Target, a cytochrome c biogenesis protein from Pseudomonadota (possibly a single domain of it): MVLIDFWTWDCINCQHTLPHVRDWANKYQSQGLVVIGVHTPEYPWEKPLSSVKNAVNKWQLPYRVVADNNYKIWTAFGNQYWPAHYYFDAKGQLRYTAFGEGDYEKQEQVIQQLLKEARS

Starting minibinder: SELVAAAVVAALLILAMPGLSRKEKREKVREYMRRLRRRSKNGEEVDEAERIVDAIVENGTFVGDDDDQ

Predicted structure:
Amino acid sequence: MVLIDFWTWDCINCQHTLPHVRDWANKYQSQGLVVIGVHTPEYPWEKPLSSVKNAVNKWQLPYRVVADNNYKIWTAFGNQYWPAHYYFDAKGQLRYTAFGEGDYEKQEQVIQQLLKEARS
Amino acid sequence: SELVAAAVVAALLILAMPGLSRKEKREKVREYMRRLRRRSKNGEEVDEAERIVDAIVENGTFVGDDDDQ
């Protein structure tokens, strides 16, 4: 199962959310959670890959992050928010979305349910 | 659309794989897209997904893979 995390490093709401996503990645990665961070910039100073790399290191993110400087991934999802989470099951179907910060207990329950389904 | 988003996720998963060359990743994405086209009744959505996925394969950069100096 896959969690797609849209973020940008200078966004305070994203910064509040990153520790939760990091903790989920560390906790569930061995059970089959794949997290992909999609870094879509809000401001020009967020675009340089070196700045994104520095933020990945600062927050100690244990998952792959792709740079979306041309908004292709953002637009393909129809995303409108930072942060945004899209939860795909093992069959590749979108099962849950969370926009903005908060709702972490529910999101962890979704992760647990989709991992359980993948083991069945 | 959900078809386009799912195709993008599949492409990102392939591109995130360790131990594959760019050529191997490109080939895996093309195979996924061929299977998607065979199973879908909506050719216009598959065409859109293919255009977006092709752009991601060519221009998408994962942090840490940036060895082109």

The site is a largely hydrophobic surface formed by the target's strands (Val2, Ile4, Val34, Ile36, Val66, Phe88) and an adjoining helix (Ile73, Ala76, Phe77). The binder lays helix 1 across it, with helix 3 alongside. A binder loop then follows the target from Ala67 to Arg64, making backbone hydrogen bonds and reaching the target's Leu49, Val52 and Lys53. All structures and binding outcomes here come from computation, not experiment.

## Round 1: Thr61Trp

The binder's loop residue Thr61 rests against the target's Leu49 and makes a backbone hydrogen bond with Ala67. Thr61Trp is predicted to be deleterious. Tryptophan keeps both interactions, so the contacts do not explain the decline; its bulk may be awkward here.

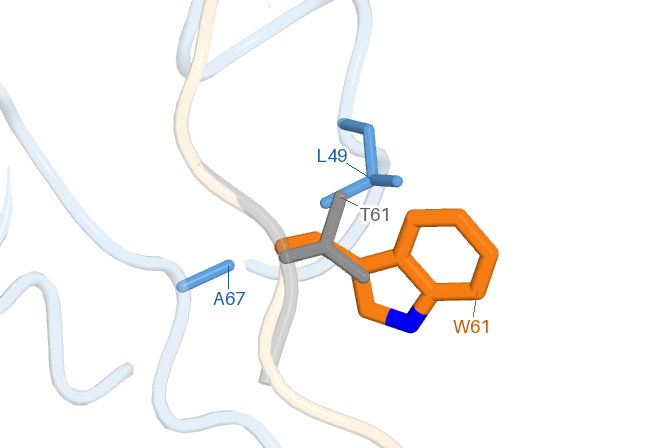
Thr61Trp beside the target's Leu49 and Ala67, with the old side chain gray, the new one orange and target residues blue. Only one of the repeated predictions is pictured each time, with dashes for its possible hydrogen bonds; the description keeps to bonds found in a majority of the models.

## Round 2: Asp65Trp

Further along the binder's loop, Asp65 forms a salt bridge with the target's Arg64. The tryptophan variant is predicted to bind much more weakly. Trp65 only grazes Arg64, suggesting that the charge pair matters and that a large ring offers little in its place.

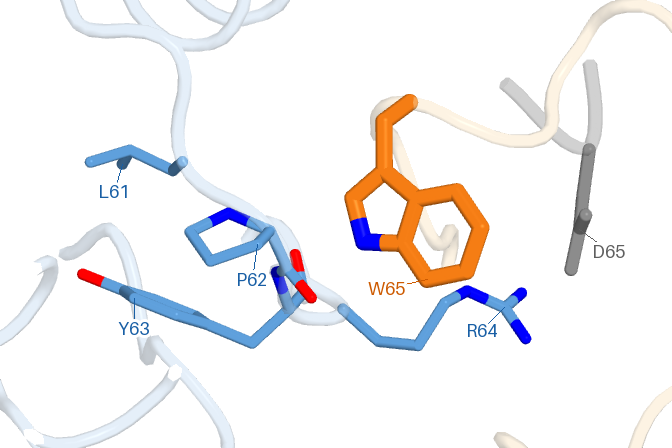
Asp65Trp with the target's Leu61, Pro62, Tyr63 and Arg64, the old binder superposed on the new pose.

## Round 3: Leu12Ile/Leu13Lys

In binder helix 1, Leu12 contacts the target's Val66 and Ile73, while Leu13 covers Val2, Val34 and Ile36. The pair of substitutions is computed to be strongly unfavorable. Ile12 trades Val66 for Ile36, and Lys13 retains only Val2. Placing a charge on a hydrophobic patch is a likely cost, though the two effects cannot be separated.

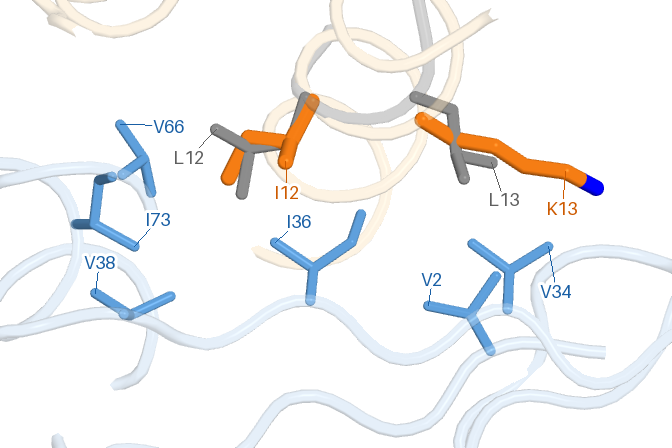
Leu12Ile/Leu13Lys among the target's Val2, Val34, Ile36, Val66 and Ile73.

## Round 4: Val9Trp

Val9, also in binder helix 1, sits among the target's Val2, Ile4, Phe77 and Phe88. Tryptophan here is predicted to be strongly deleterious. It reaches Gly92 but leaves Ile4 and Phe77, while the binder's Leu12 loses Val66 and Thr61 loses Leu49. The ring probably does not fit, disturbing contacts well beyond its own.

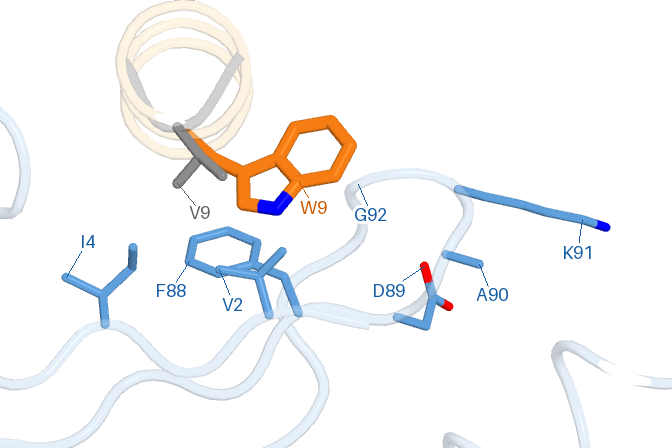
Val9Trp with the target's Val2, Ile4, Phe88 and Gly92.

## Round 5: Asn59Ser

Asn59, in binder helix 3, makes only marginal contact with the target's Asn70. The change to serine is predicted to be neutral. Ser59 hydrogen-bonds to Asn70, and the binder's Val9 loses Phe77. A peripheral hydrogen bond may earn little because it competes with water.

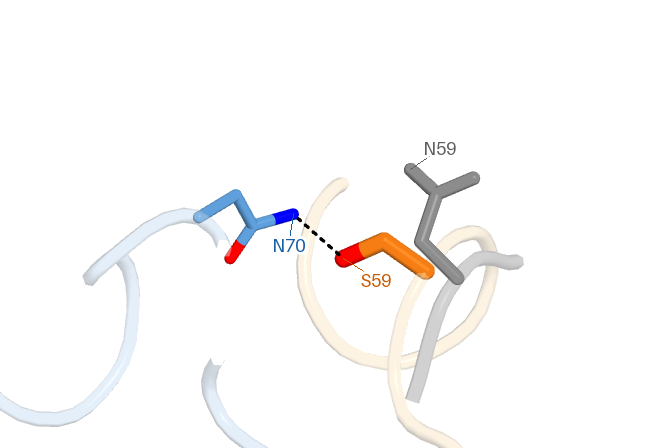
Asn59Ser next to the target's Asn70.

## Round 6: Val9Leu

Leucine replaces the binder's Val9 against the target's Val2, Ile4, Phe77 and Phe88. This variant is predicted to bind far more weakly. Leu9 loses Phe77; elsewhere, the binder's Leu13 parts from Val34 and Val63 from Val52. Even modest extra volume seems to unsettle the packing.

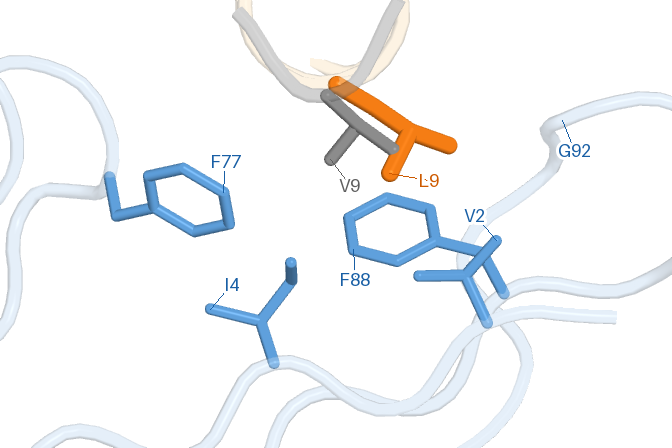
Val9Leu with the target's Val2, Ile4, Phe77 and Phe88.

## Round 7: Phe62Met

The binder's loop residue Phe62 lies along the target's Arg64, Val65 and Val66. Methionine is computed to be unfavorable. It touches the same residues, so the contacts alone give no explanation, but a flat, rigid ring may cover this surface better than a flexible chain.

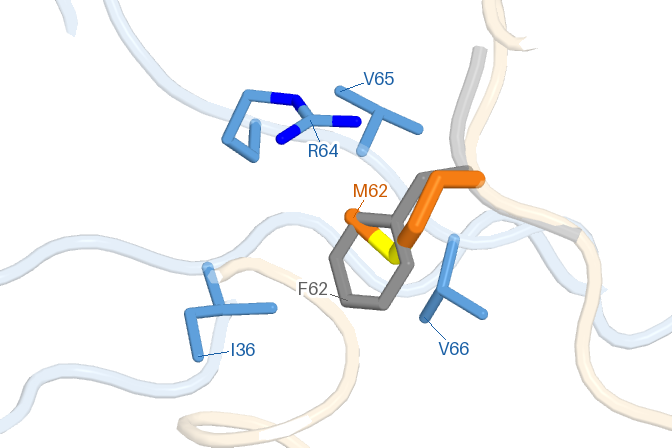
Phe62Met against the target's Ile36, Arg64, Val65 and Val66.

## Round 8: Val63Thr

The binder's Val63 nestles against the target's Val52, Lys53 and Val65, and shares a backbone hydrogen bond with Val65. Threonine is predicted to be strongly deleterious. The hydrogen bond survives, but the Val52 contact goes, as does the packing of the binder's Ala16 against Arg64. Threonine is nearly valine's shape, so the likely problem is a hydroxyl in nonpolar surroundings.

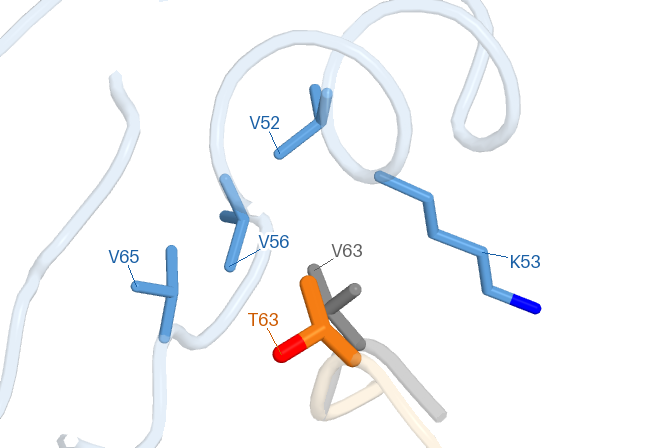
Val63Thr with the target's Val52, Lys53, Val56 and Val65.

## Round 9: Val9Ile

Isoleucine adds a single carbon to the binder's Val9, which contacts the target's Val2, Ile4, Phe77 and Phe88. The result is computed to be highly unfavorable. Ile9 keeps the phenylalanines but loses Val2 and Ile4, and the binder's Ala5 loses Phe77. Since isoleucine preserves valine's branching, size looks like the common problem at this position.

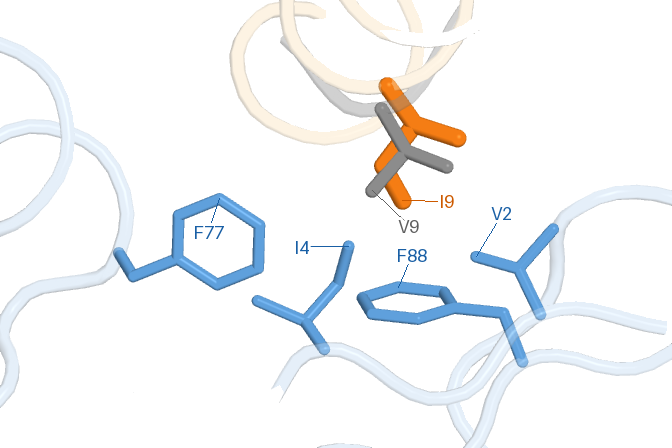
Val9Ile among the target's Val2, Ile4, Phe77 and Phe88.

## Round 10: Ser1Phe/Ala5Gly

The binder's N-terminal Ser1 just brushes the target's Ala76, and Ala5 in helix 1 meets Phe77 and Phe88. Much weaker binding is predicted for the double substitution. Phe1 contacts Ala76, Phe77 and Leu94, but Gly5 scarcely reaches either phenylalanine and the binder's Val9 loses Phe77. Glycine may leave a gap and loosen the helix, although neither substitution is tested alone.

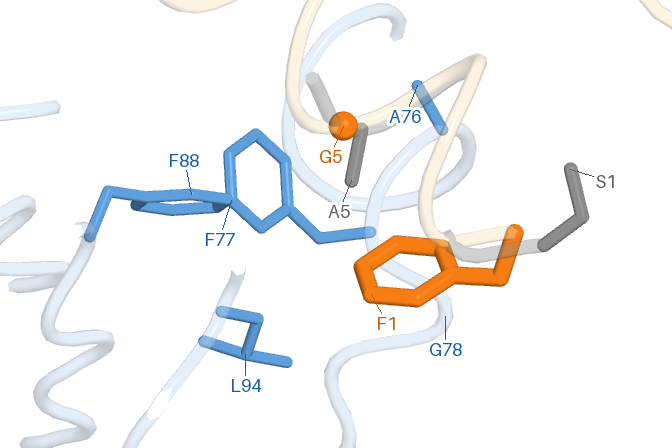
Ser1Phe/Ala5Gly near the target's Ala76, Phe77, Phe88 and Leu94.

## Round 11: Phe62His/Val63Glu

Together, the binder's Phe62 and Val63 cover the target's Arg64 to Val66, Val52 and Lys53. Replacing both is predicted to be strongly deleterious. No reliable binding arrangement emerges, so new contacts cannot be read. Making both hydrophobic loop residues polar plausibly removes an anchor, in line with Val63Thr.

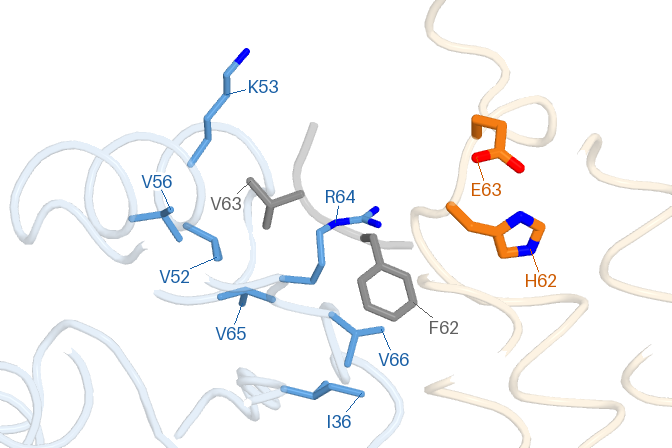
Phe62His/Val63Glu superposed on the earlier design's pose, with the target's Val52, Lys53 and Arg64 to Val66.

## Round 12: Ala5Ile/Ala16Tyr

In binder helix 1, Ala5 contacts the target's Phe77 and Phe88, while Ala16 lies against Arg64 and hydrogen-bonds to it through the backbone. The variant is predicted to bind much more weakly. Both positions keep their partners, and Tyr16 adds Val34 and Ile36. However, the binder's Val9 loses Phe77 and its Lys25 approaches the similarly charged Arg64. Either larger side chain could be shifting the helix.

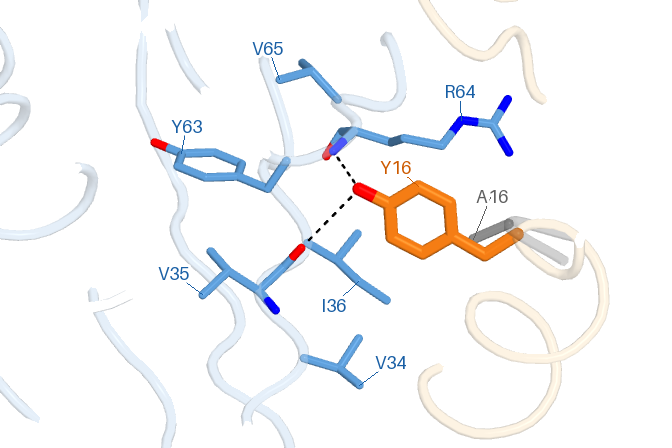
Ala16Tyr with the target's Val34, Ile36, Tyr63 and Arg64.

## Round 13: Thr61Val

Valine replaces the binder's Thr61, which touches the target's Leu49 and pairs with the Ala67 backbone. The substitution is predicted to be neutral. Both interactions persist. The hydroxyl appears dispensable, as expected when the hydrogen bond uses only main-chain atoms.

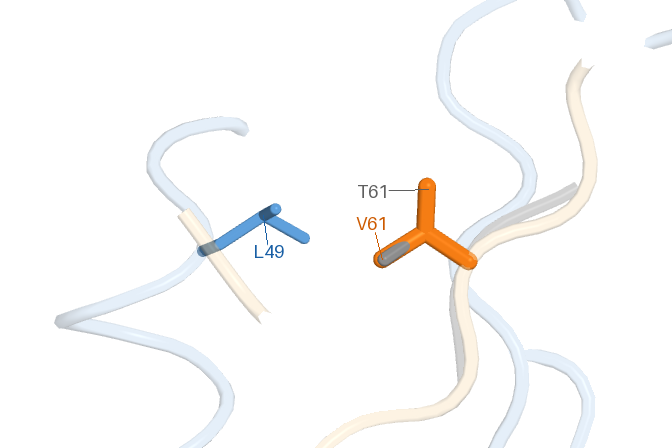
Thr61Val beside the target's Leu49.

## Round 14: Ala55Trp

Ala55, in binder helix 3, hardly reaches the target's Lys72. Tryptophan is predicted to be beneficial, and this variant becomes the running best. Trp55 packs against Asn70 and Lys72. At this edge the ring probably has room to lie along the lysine's hydrocarbon chain. The predicted gain comes despite the binder's Val9, Ala16 and Thr61 losing their packing against Phe77, Arg64 and Leu49, respectively.

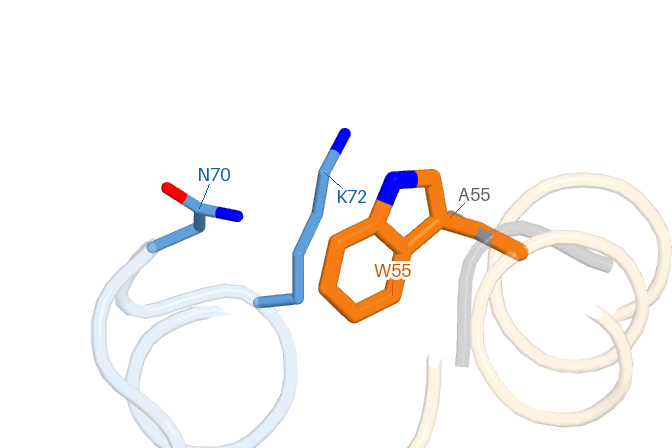
Ala55Trp against the target's Asn70 and Lys72.

## Round 15: Thr61Asp/Phe62Trp

In the running best, now carrying Trp55, Thr61 keeps only its backbone bond to the target's Ala67, and Phe62 covers Arg64 to Val66. The pair is predicted to be neutral and is not carried forward. Asp61 touches Leu49 and Trp62 adds Ile36. The binder's Val9 regains Phe77 and Ala16 packs against Arg64 again, but Leu12 loses Val66 and Lys25 nears Arg64. Another aromatic seems acceptable at position 62, though opposing effects could be canceling.

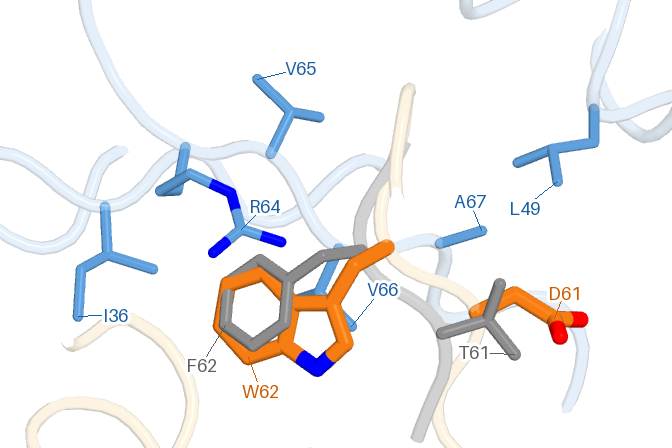
Thr61Asp/Phe62Trp with the target's Ile36, Leu49 and Arg64 to Ala67.

## Round 16: Glu2Arg/Val9Ala

In helix 1 of the running best, Glu2 contacts the target's Leu94, and Val9 contacts Val2, Ile4 and Phe88. The variant is predicted to bind more tightly and becomes the running best, with Trp55 retained. Arg2 only skims Leu94, while Ala9 keeps Ile4 and Phe88. The binder's Ala16 and Thr61 recover their packing against Arg64 and Leu49, although Leu13 loses Ile36 and Lys25 sits near Arg64. A smaller residue 9 may let the helix settle, which fits the larger replacements tried there, but Arg2 could also contribute.

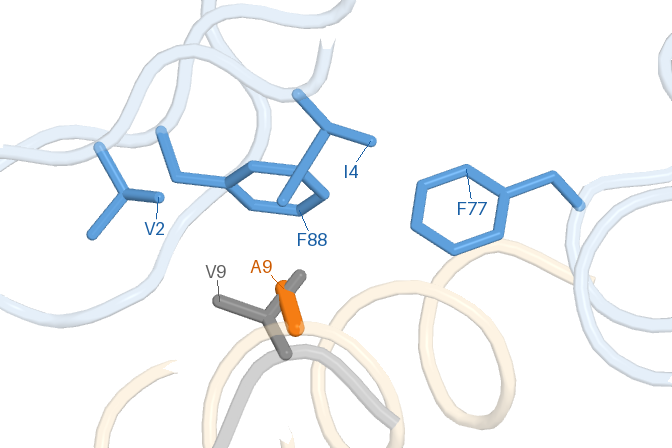
Val9Ala with the target's Val2, Ile4, Phe77 and Phe88.

## Round 17: Leu12Val/Phe62Leu

The running best's Leu12 contacts the target's Ile36, Val66 and Ile73, and its Phe62 spans Arg64 to Val66. Shrinking both is computed to be unfavorable. Val12 loses Val66 and Leu62 keeps only Arg64. The binder's Val8, Leu13 and Leu15 pick up Ala76, Ile36 and Val66, respectively, and Lys25 leaves Arg64. These adjustments apparently do not make up for the lost coverage.

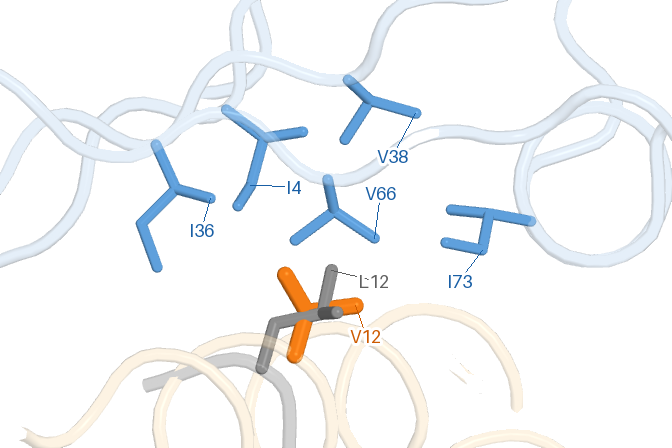
Leu12Val among the target's Ile4, Ile36, Val38, Val66 and Ile73.

## Round 18: Leu12Val/Ala16Glu

The binder's Leu12 lies on the target's Ile36, Val66 and Ile73, while Ala16 packs against Arg64 and accepts its hydrogen bond at the backbone. This combination is predicted to be strongly deleterious. The modelled complex is too uncertain to assign contacts. Glutamate might seem a natural partner for Arg64, but position 16 may be too confined for it; the shorter residue 12 could share the blame.

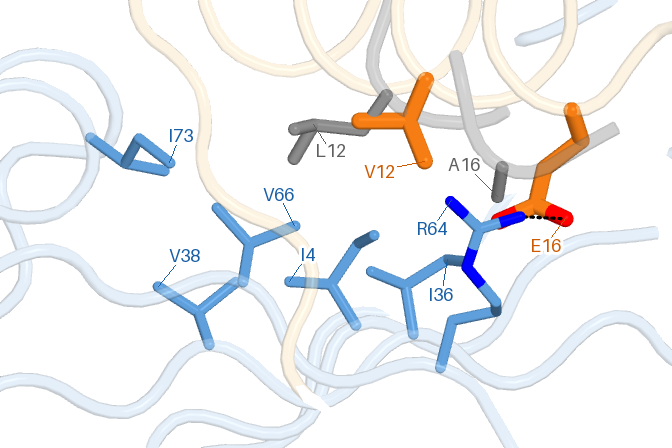
Leu12Val/Ala16Glu with the target's Ile36, Arg64, Val66 and Ile73.

## What the predictions favor

The best design overall, Glu2Arg/Val9Ala/Ala55Trp, is predicted to bind more tightly than the start, with a confidently modelled interface.

Its sequence: SRLVAAAVAAALLILAMPGLSRKEKREKVREYMRRLRRRSKNGEEVDEAERIVDWIVENGTFVGDDDDQ

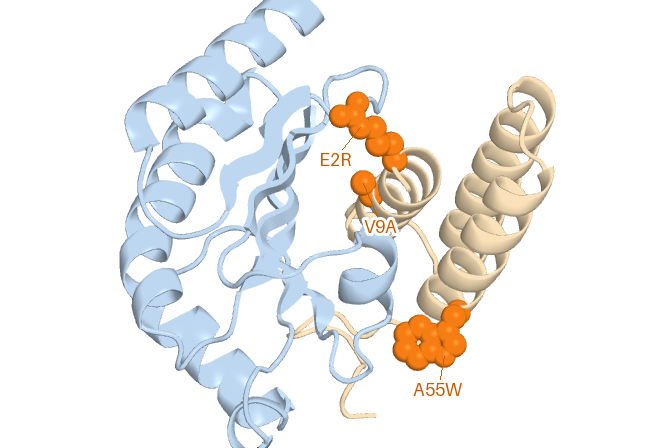
The final complex, with the target pale blue, the binder pale orange and side chains that differ from the start as orange spheres.

The predictions favor a close, nonpolar fit along binder helix 1. Position 9, facing the target's Ile4 and Phe88, should stay small: alanine appears in the best design, while isoleucine, leucine and tryptophan are all predicted to be strongly deleterious. Alanines at 5 and 16 and leucines at 12 and 13 are also favored, though they are only ever changed in pairs. Added bulk is favored at the edge, where Trp55 meets the target's Asn70 and Lys72.

In the binder's loop, the predictions favor backbone pairing with the target's Val65 and Ala67, an aromatic at 62, a nonpolar valine at 63 and aspartate at 65 opposite Arg64. Position 61 accepts small side chains of varied polarity, but tryptophan is disfavored. The changes to avoid are crowding helix 1, putting polar groups on the hydrophobic patches and giving up the Arg64 salt bridge.